The target is an antibiotic biosynthesis monooxygenase from a Caldilineaceae bacterium.

Target sequence: MTHARFVYVHLQPDKIDNAIALFRHTILPATQEQTGFQGARLLVDRTSAQGVIVTLWESEAAMHATEASGYLGEQLAKLGELFSAPPTRAAYELAISV

The starting design is a 91-residue minibinder: EEEEEEEKEFSDEEIEELIKEFKKLLEKKLDPGSLKLYVSVFKGIVKNVKDEEEIKEALYEFKGYFKKFGGMSEEEAENIIKKLLKVVAKQ

Co-folded model of the target and the binder:
Amino acid sequence: MTHARFVYVHLQPDKIDNAIALFRHTILPATQEQTGFQGARLLVDRTSAQGVIVTLWESEAAMHATEASGYLGEQLAKLGELFSAPPTRAAYELAISV
Amino acid sequence: EEEEEEEKEFSDEEIEELIKEFKKLLEKKLDPGSLKLYVSVFKGIVKNVKDEEEIKEALYEFKGYFKKFGGMSEEEAENIIKKLLKVVAKQ
Repeated sequence: MTHARFVYVHLQPDKIDNAIALFRHTILPATQEQTGFQGARLLVDRTSAQGVIVTLWESEAAMHATEASGYLGEQLAKLGELFSAPPTRAAYELAISV
Repeated sequence: EEEEEEEKEFSDEEIEELIKEFKKLLEKKLDPGSLKLYVSVFKGIVKNVKDEEEIKEALYEFKGYFKKFGGMSEEEAENIIKKLLKVVAKQ
């Protein structure tokens, strides 16, 4: 069953575009190679400098494998110097998609 | 509420020493991926502000994360933060 991981990020206000570029050019290409990856979204609020990284996985097991392997931590670390606080996360079953 | 800042600003060398101590204290507590993430975030914060009071505020924010996501007790997290605060005070 498809699962979604939401990673809530706190960006330094002057680093929003840098984070978007790094996500587009470095993080997404690597994440697309992970087993079970089904899609991603990066959402940003430029006023608050808050963002959400959404990734979709073909199963809960595929999603958790990226956490257990250390892959998630390593990818987030690439953005880490652009953050103003440690990120948080939540996971959900994808019950409806259009 | 506006915080009153300390006059002390850290040199680049003092900041690097603080980052190394942060990594050292956490490397046996966190998995490698979480360690890299937390070190990277801390590095970004302290290199941008270098102000003692803002660094202390960041350390207390990390304490919450050590407990909630790092699997540490209040006592473990507080002990780590106290050690880092001593490094800050020595600078």

Its second helix lies along a target helix and the loop that follows. Binder L37 and V41 make nonpolar contacts with the stretch from target L76 to P87, while K36 and K43 form salt bridges with target E74 and E81. From the binder's third helix, F62 and Y65 meet target P86, and F69 meets target T88. All structures and binding effects here, however plausible, are computed rather than measured.

Binder I45 rests against target S84, and F69 against target T88. If I45->R and F69->T are made together, does predicted binding suffer?

No, it improves, and this variant becomes the working design. R45 has no lasting contact, T69 only grazes target P86 and T88, and binder K36 now also leans on target E74. Polar side chains may suit these spots beside a serine and a threonine better than greasy ones, though the two replacements cannot be judged separately.

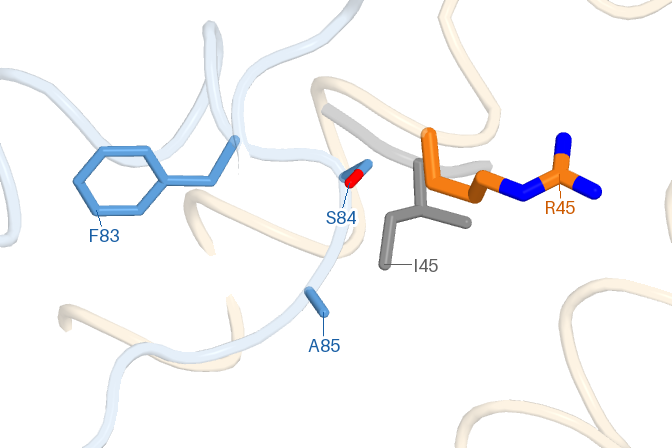
I45->R near target F83, S84 and A85, with the old side chain gray, the new one orange and target residues blue. Here and below, any dashes link polar atoms that lie close in one sampled model; the description keeps to bonds found in a majority of the models.

Binder S40 sits against target A77 and G80 and hydrogen-bonds to the backbone of A77 and E81. What is the impact of S40->N?

Predicted binding is about the same, so serine stays. Asparagine keeps the bond to target A77 and touches G80 and E81, but the bonds to the E81 backbone go, as does a salt bridge from binder K47 to E81. Another small hydrogen-bond donor apparently serves about as well.

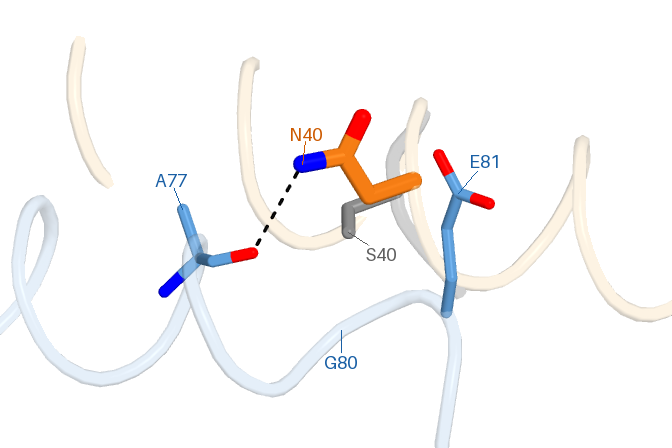
S40->N beside target A77, G80 and E81.

Binder Y38 lies against target P86. Is binding predicted to be enhanced by Y38->R?

No, it is diminished, and the replacement is dropped. Arginine still reaches the proline, while binder K36 no longer leans on target E74. A flexible, charged chain is probably a poorer partner for the proline ring than a flat aromatic face.

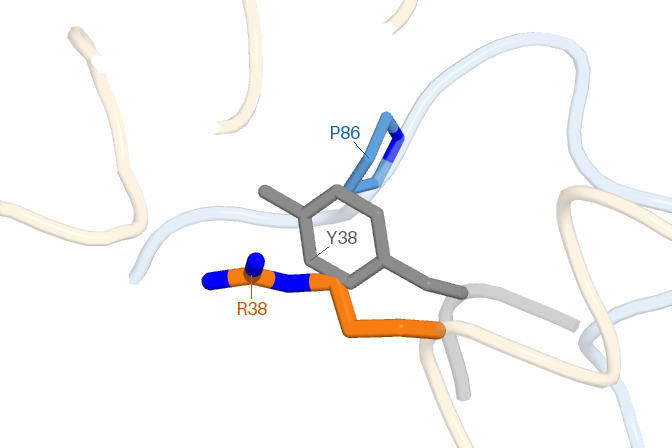
Y38->R beside target P86.

Binder K36 touches target E74 and forms a salt bridge with it, while Y38 meets target P86. Would K36->L with Y38->W hurt modelled binding?

No, binding is expected to improve, and both replacements enter the working design. L36 stays against target E74 without the charge pairing, and W38 stays against P86. Tryptophan may cover the proline more fully, and leucine favors a helix, but either could account for the gain.

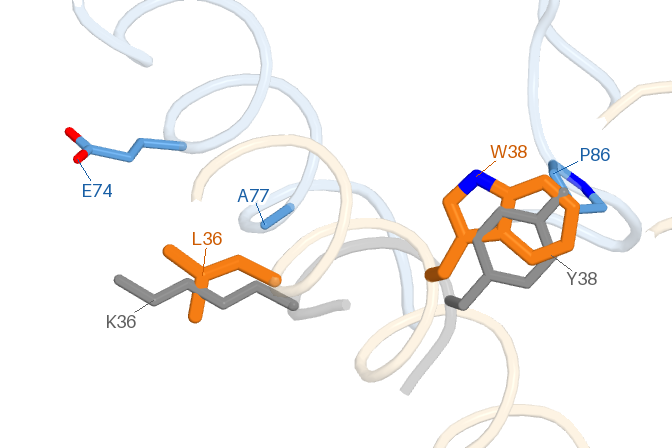
K36->L and Y38->W with target E74, A77 and P86.

Binder L37 nestles among target L76, A77, F83 and P87. Binder Y65 now lies over target A85 and P86 and hydrogen-bonds to the backbone of S84. How do L37->I and Y65->R together affect binding?

Predicted strength falls sharply, and the pair is not kept. I37 shifts to target G73, L76 and P87, while R65 retains the same partners and the backbone bond. The shifted contacts or the lost aromatic ring could be responsible, and this variant alone cannot say which.

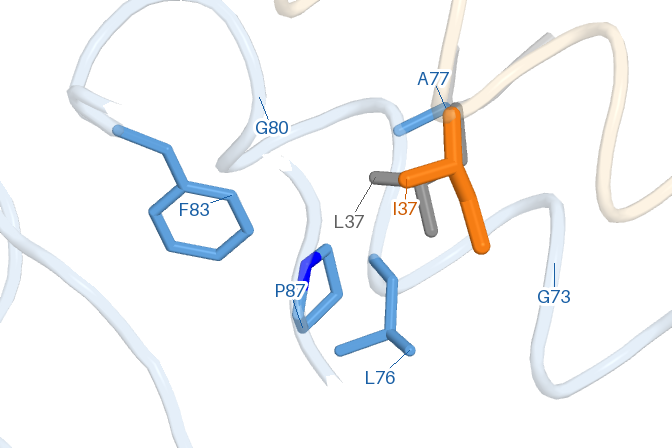
L37->I among target G73, L76, A77, F83 and P87.

With binder Y65 covering target A85 and P86 and bonding to the S84 backbone, does Y65->M by itself enhance predicted binding?

No, it is greatly diminished, so tyrosine remains. Methionine still touches target A85 and P86 but loses the hydrogen bond. The site seems to need more than nonpolar contact, perhaps a rigid ring that holds a hydroxyl in place.

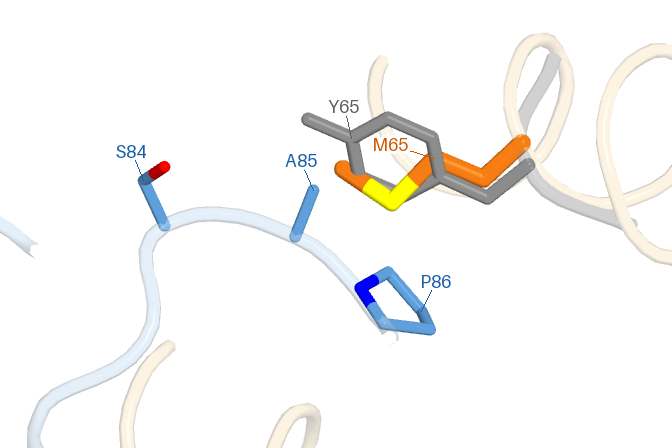
Y65->M beside target S84, A85 and P86.

Binder L36 rests on target E74, and F62 just brushes target P86. If L36->F and F62->I are made, does predicted binding suffer?

Yes, severely, and the working design is unchanged. The variant cannot be placed reliably on the target, so its contacts are unknown. Phenylalanine might crowd the target helix, or isoleucine at 62 might disturb the packing between the binder's own helices.

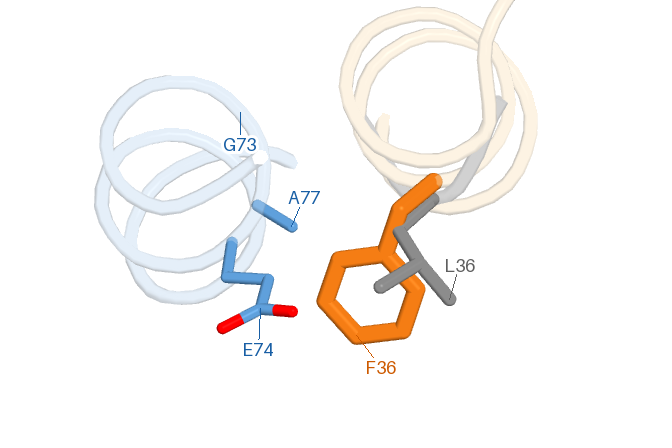
L36->F near target G73, E74 and A77, with the variant laid onto the earlier design's pose.

What does Y65->W do to binding, given the binder tyrosine's contact with target A85 and P86 and its bond to the S84 backbone?

Computed binding strength drops steeply, and tyrosine is retained. Tryptophan reaches target A85 and P86 but makes no bond to S84, so being aromatic is not enough. Arginine kept that bond in a variant that also fared badly, which suggests that tyrosine's shape and hydroxyl may matter together.

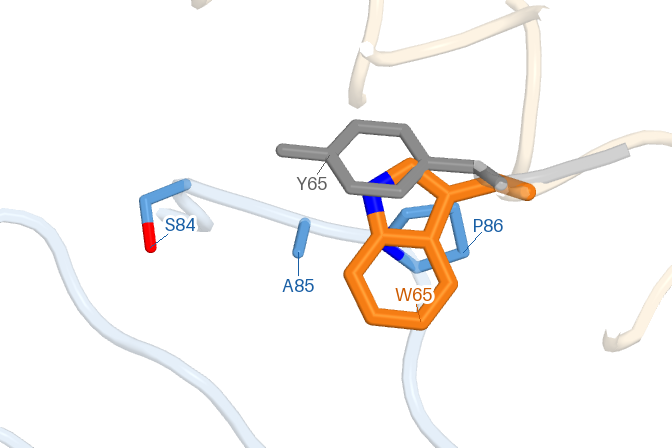
Y65->W beside target S84, A85 and P86.

Binder L37 contacts target L76, A77, F83 and P87, while F62 lies at the fringe of target P86. Is binding expected to be enhanced by L37->F with F62->L?

No, it is much diminished, and neither is kept. No dependable binding arrangement emerges. A phenyl ring may be too large for the space at 37, although both variants that remove F62 lose a clear placement, so that ring could be supporting the binder's fold.

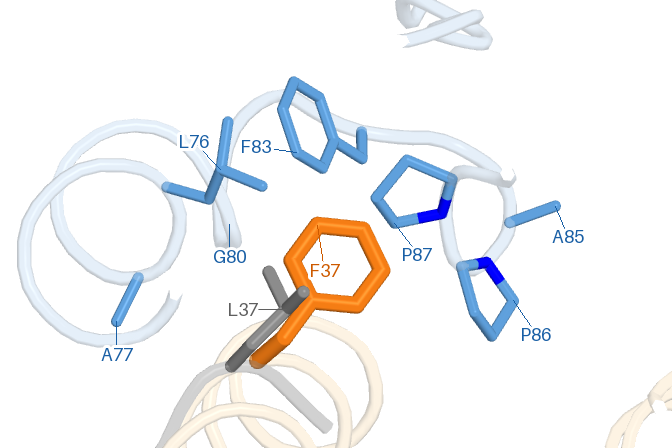
L37->F near target L76, A77, F83 and P87, with the variant laid onto the earlier design's pose.

Binder G33 skims target G70, G73 and E74, and V41 fits against target G80, F83, A85 and P86. Would modelled binding suffer from G33->T and V41->L?

Yes, heavily, and the pair is set aside. The binder's position on the target becomes uncertain. Both replacements add bulk opposite target glycines, where helices can approach closely, so either might push the surfaces apart.

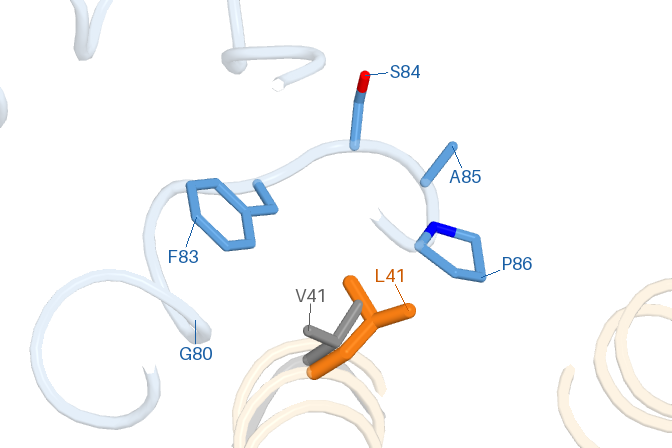
V41->L beside target G80, F83, A85 and P86.

Binder W38 and Y65 both touch target P86, with Y65 also meeting A85 and bonding to the S84 backbone. What is the effect of W38->M with Y65->S?

Predicted binding weakens greatly, so both rings stay. M38 and S65 still touch target P86, and binder F62 moves closer to it, but position 65 loses target A85 and the bond to S84. The salt bridge from binder K47 to target E81 also disappears. Serine's hydroxyl presumably cannot reach as far as tyrosine's, and the smaller pair likely covers the proline less well.

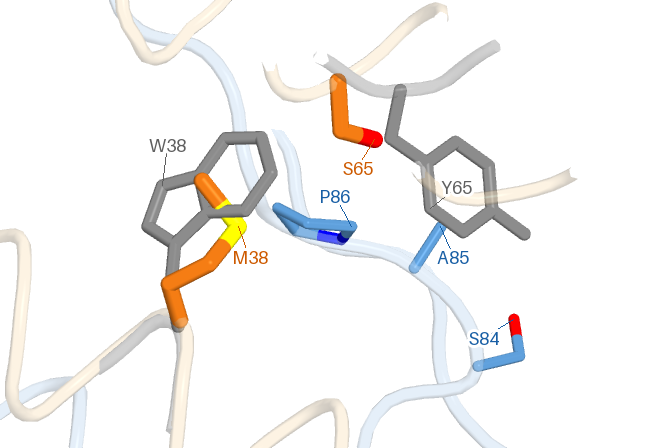
Y65->S and W38->M with target S84, A85 and P86.

Binder W38 lies on target P86, and K47, in a loop, pairs with target E81. Do W38->Y and K47->R enhance computed binding?

No, it is diminished, and they are not adopted. Tyrosine still meets the proline and arginine keeps the salt bridge, so the contacts do not explain the decline. It fits a preference for the larger ring at 38, but arginine could also be the cause.

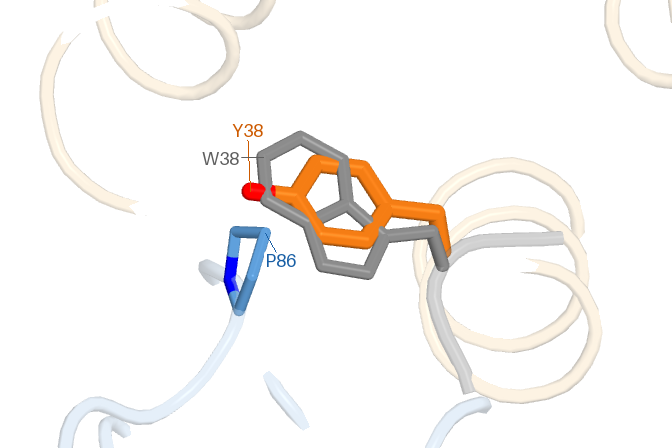
W38->Y beside target P86.

Binder S40 touches target A77 and G80 and bonds to the backbone of A77 and E81, while G44 only grazes E81. If S40->T and G44->F are made, does predicted binding suffer?

Yes, by a wide margin, and the working design stands. T40 touches target G80 and E81 without the hydrogen bonds. F44 presses against E81, which loses its contacts with binder K43 and K47, and binder Y65 loses its bond to target S84. Such scattered losses suggest that the added bulk shifts the whole binder.

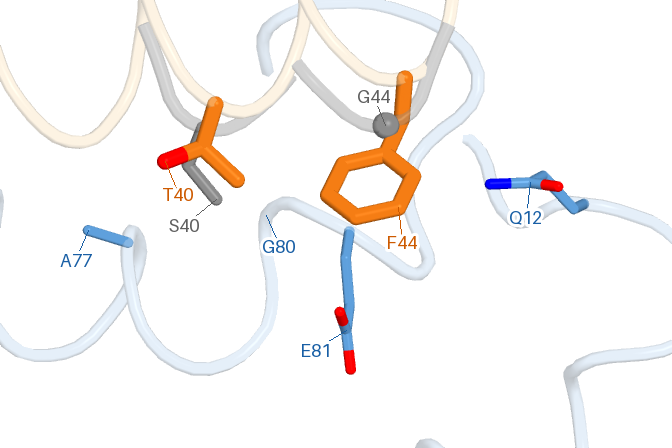
S40->T and G44->F with target Q12, A77, G80 and E81.

What is the impact of L37->I alone, where the binder's leucine meets target L76, A77, F83 and P87?

Predicted binding strength increases, and I37 joins the working design. It keeps target L76 and P87 and trades A77 and F83 for G73. Isoleucine branches closer to the backbone, which may fit this surface more snugly. The result also points to Y65->R as the likely cause of the steep drop when the two are combined.

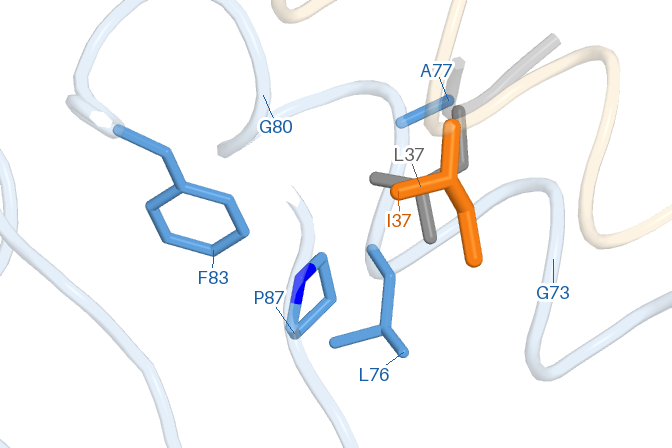
L37->I among target G73, L76, A77, F83 and P87.

Neither binder S34 nor L35 holds a lasting contact with the target. Is predicted binding enhanced by S34->D with L35->A?

Yes, it is, and both are carried forward. D34 forms a salt bridge with target R89, while A35 stays out of contact. The new charge pair is a plausible reason, though alanine could also help by steadying the helix.

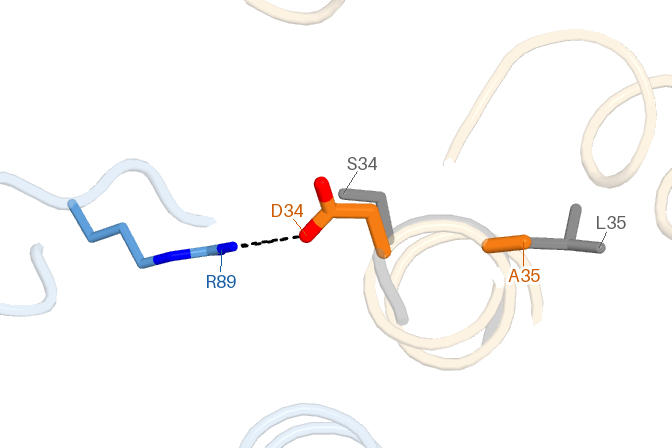
S34->D and L35->A with target R89.

Binder S40 sits against target A77 and G80, bonding to the backbone of A77 and E81, and K43 leans on E81. Would S40->N with K43->N harm modelled binding?

Yes, it would, so serine and lysine remain. N40 keeps the bond to target A77 and the contact with G80, and N43 hydrogen-bonds to E81. Since S40->N alone makes little difference in an earlier design, suspicion falls on losing lysine's length and positive charge beside the glutamate.

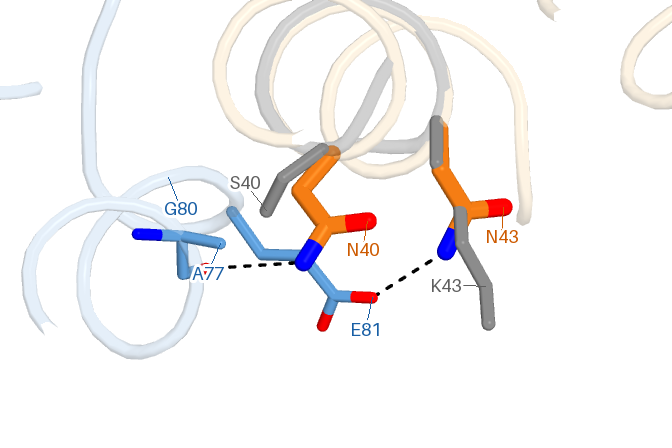
S40->N and K43->N with target A77, G80 and E81.

Binder E52, on the third helix, has no sustained contact with the target. What does E52->K do to binding?

Predicted strength is essentially unaffected, and glutamate stays. Lysine finds no partner on the target either, so the charge reversal is probably too far away to matter.

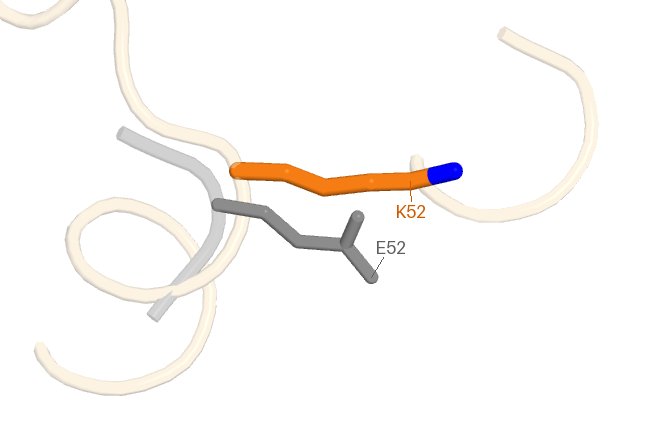
E52->K, with no target residue close enough to be drawn.

The best design overall carries S34->D, L35->A, K36->L, L37->I, Y38->W, I45->R and F69->T. Its predicted binding is far better than that of the starting design, and its interface is modelled with confidence.

Final sequence: EEEEEEEKEFSDEEIEELIKEFKKLLEKKLDPGDALIWVSVFKGRVKNVKDEEEIKEALYEFKGYFKKTGGMSEEEAENIIKKLLKVVAKQ

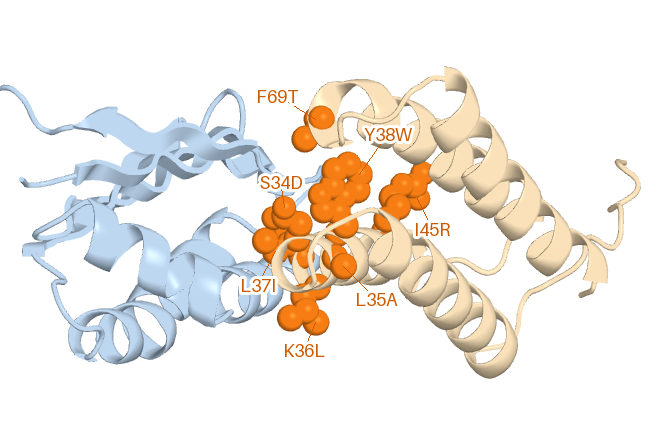
The final complex, with the target pale blue, the binder pale orange and side chains that differ from the start as orange spheres.

For this target, the predictions favor a closely fitted nonpolar center: binder I37 against target G73, L76 and P87, and V41 against target G80, F83, A85 and P86. Around target P86 they favor a broad ring at binder position 38 and specifically tyrosine at 65, which also bonds to the target S84 backbone. Position 40 suits a small hydrogen-bond donor facing the backbone of the target helix.

At the edges, the favored design has binder D34 opposite target R89, lysines at 43 and 47 beside target E81, leucine at 36 against target E74 and A77, and polar residues at 45 and 69. Several of these preferences rest on paired replacements and are less certain. The predictions argue against replacing Y65 or putting arginine at 38. Again on paired evidence, they also discourage removing F62 or adding bulk at binder positions 33, 36, 37, 41 and 44, where the two proteins appear to leave little room.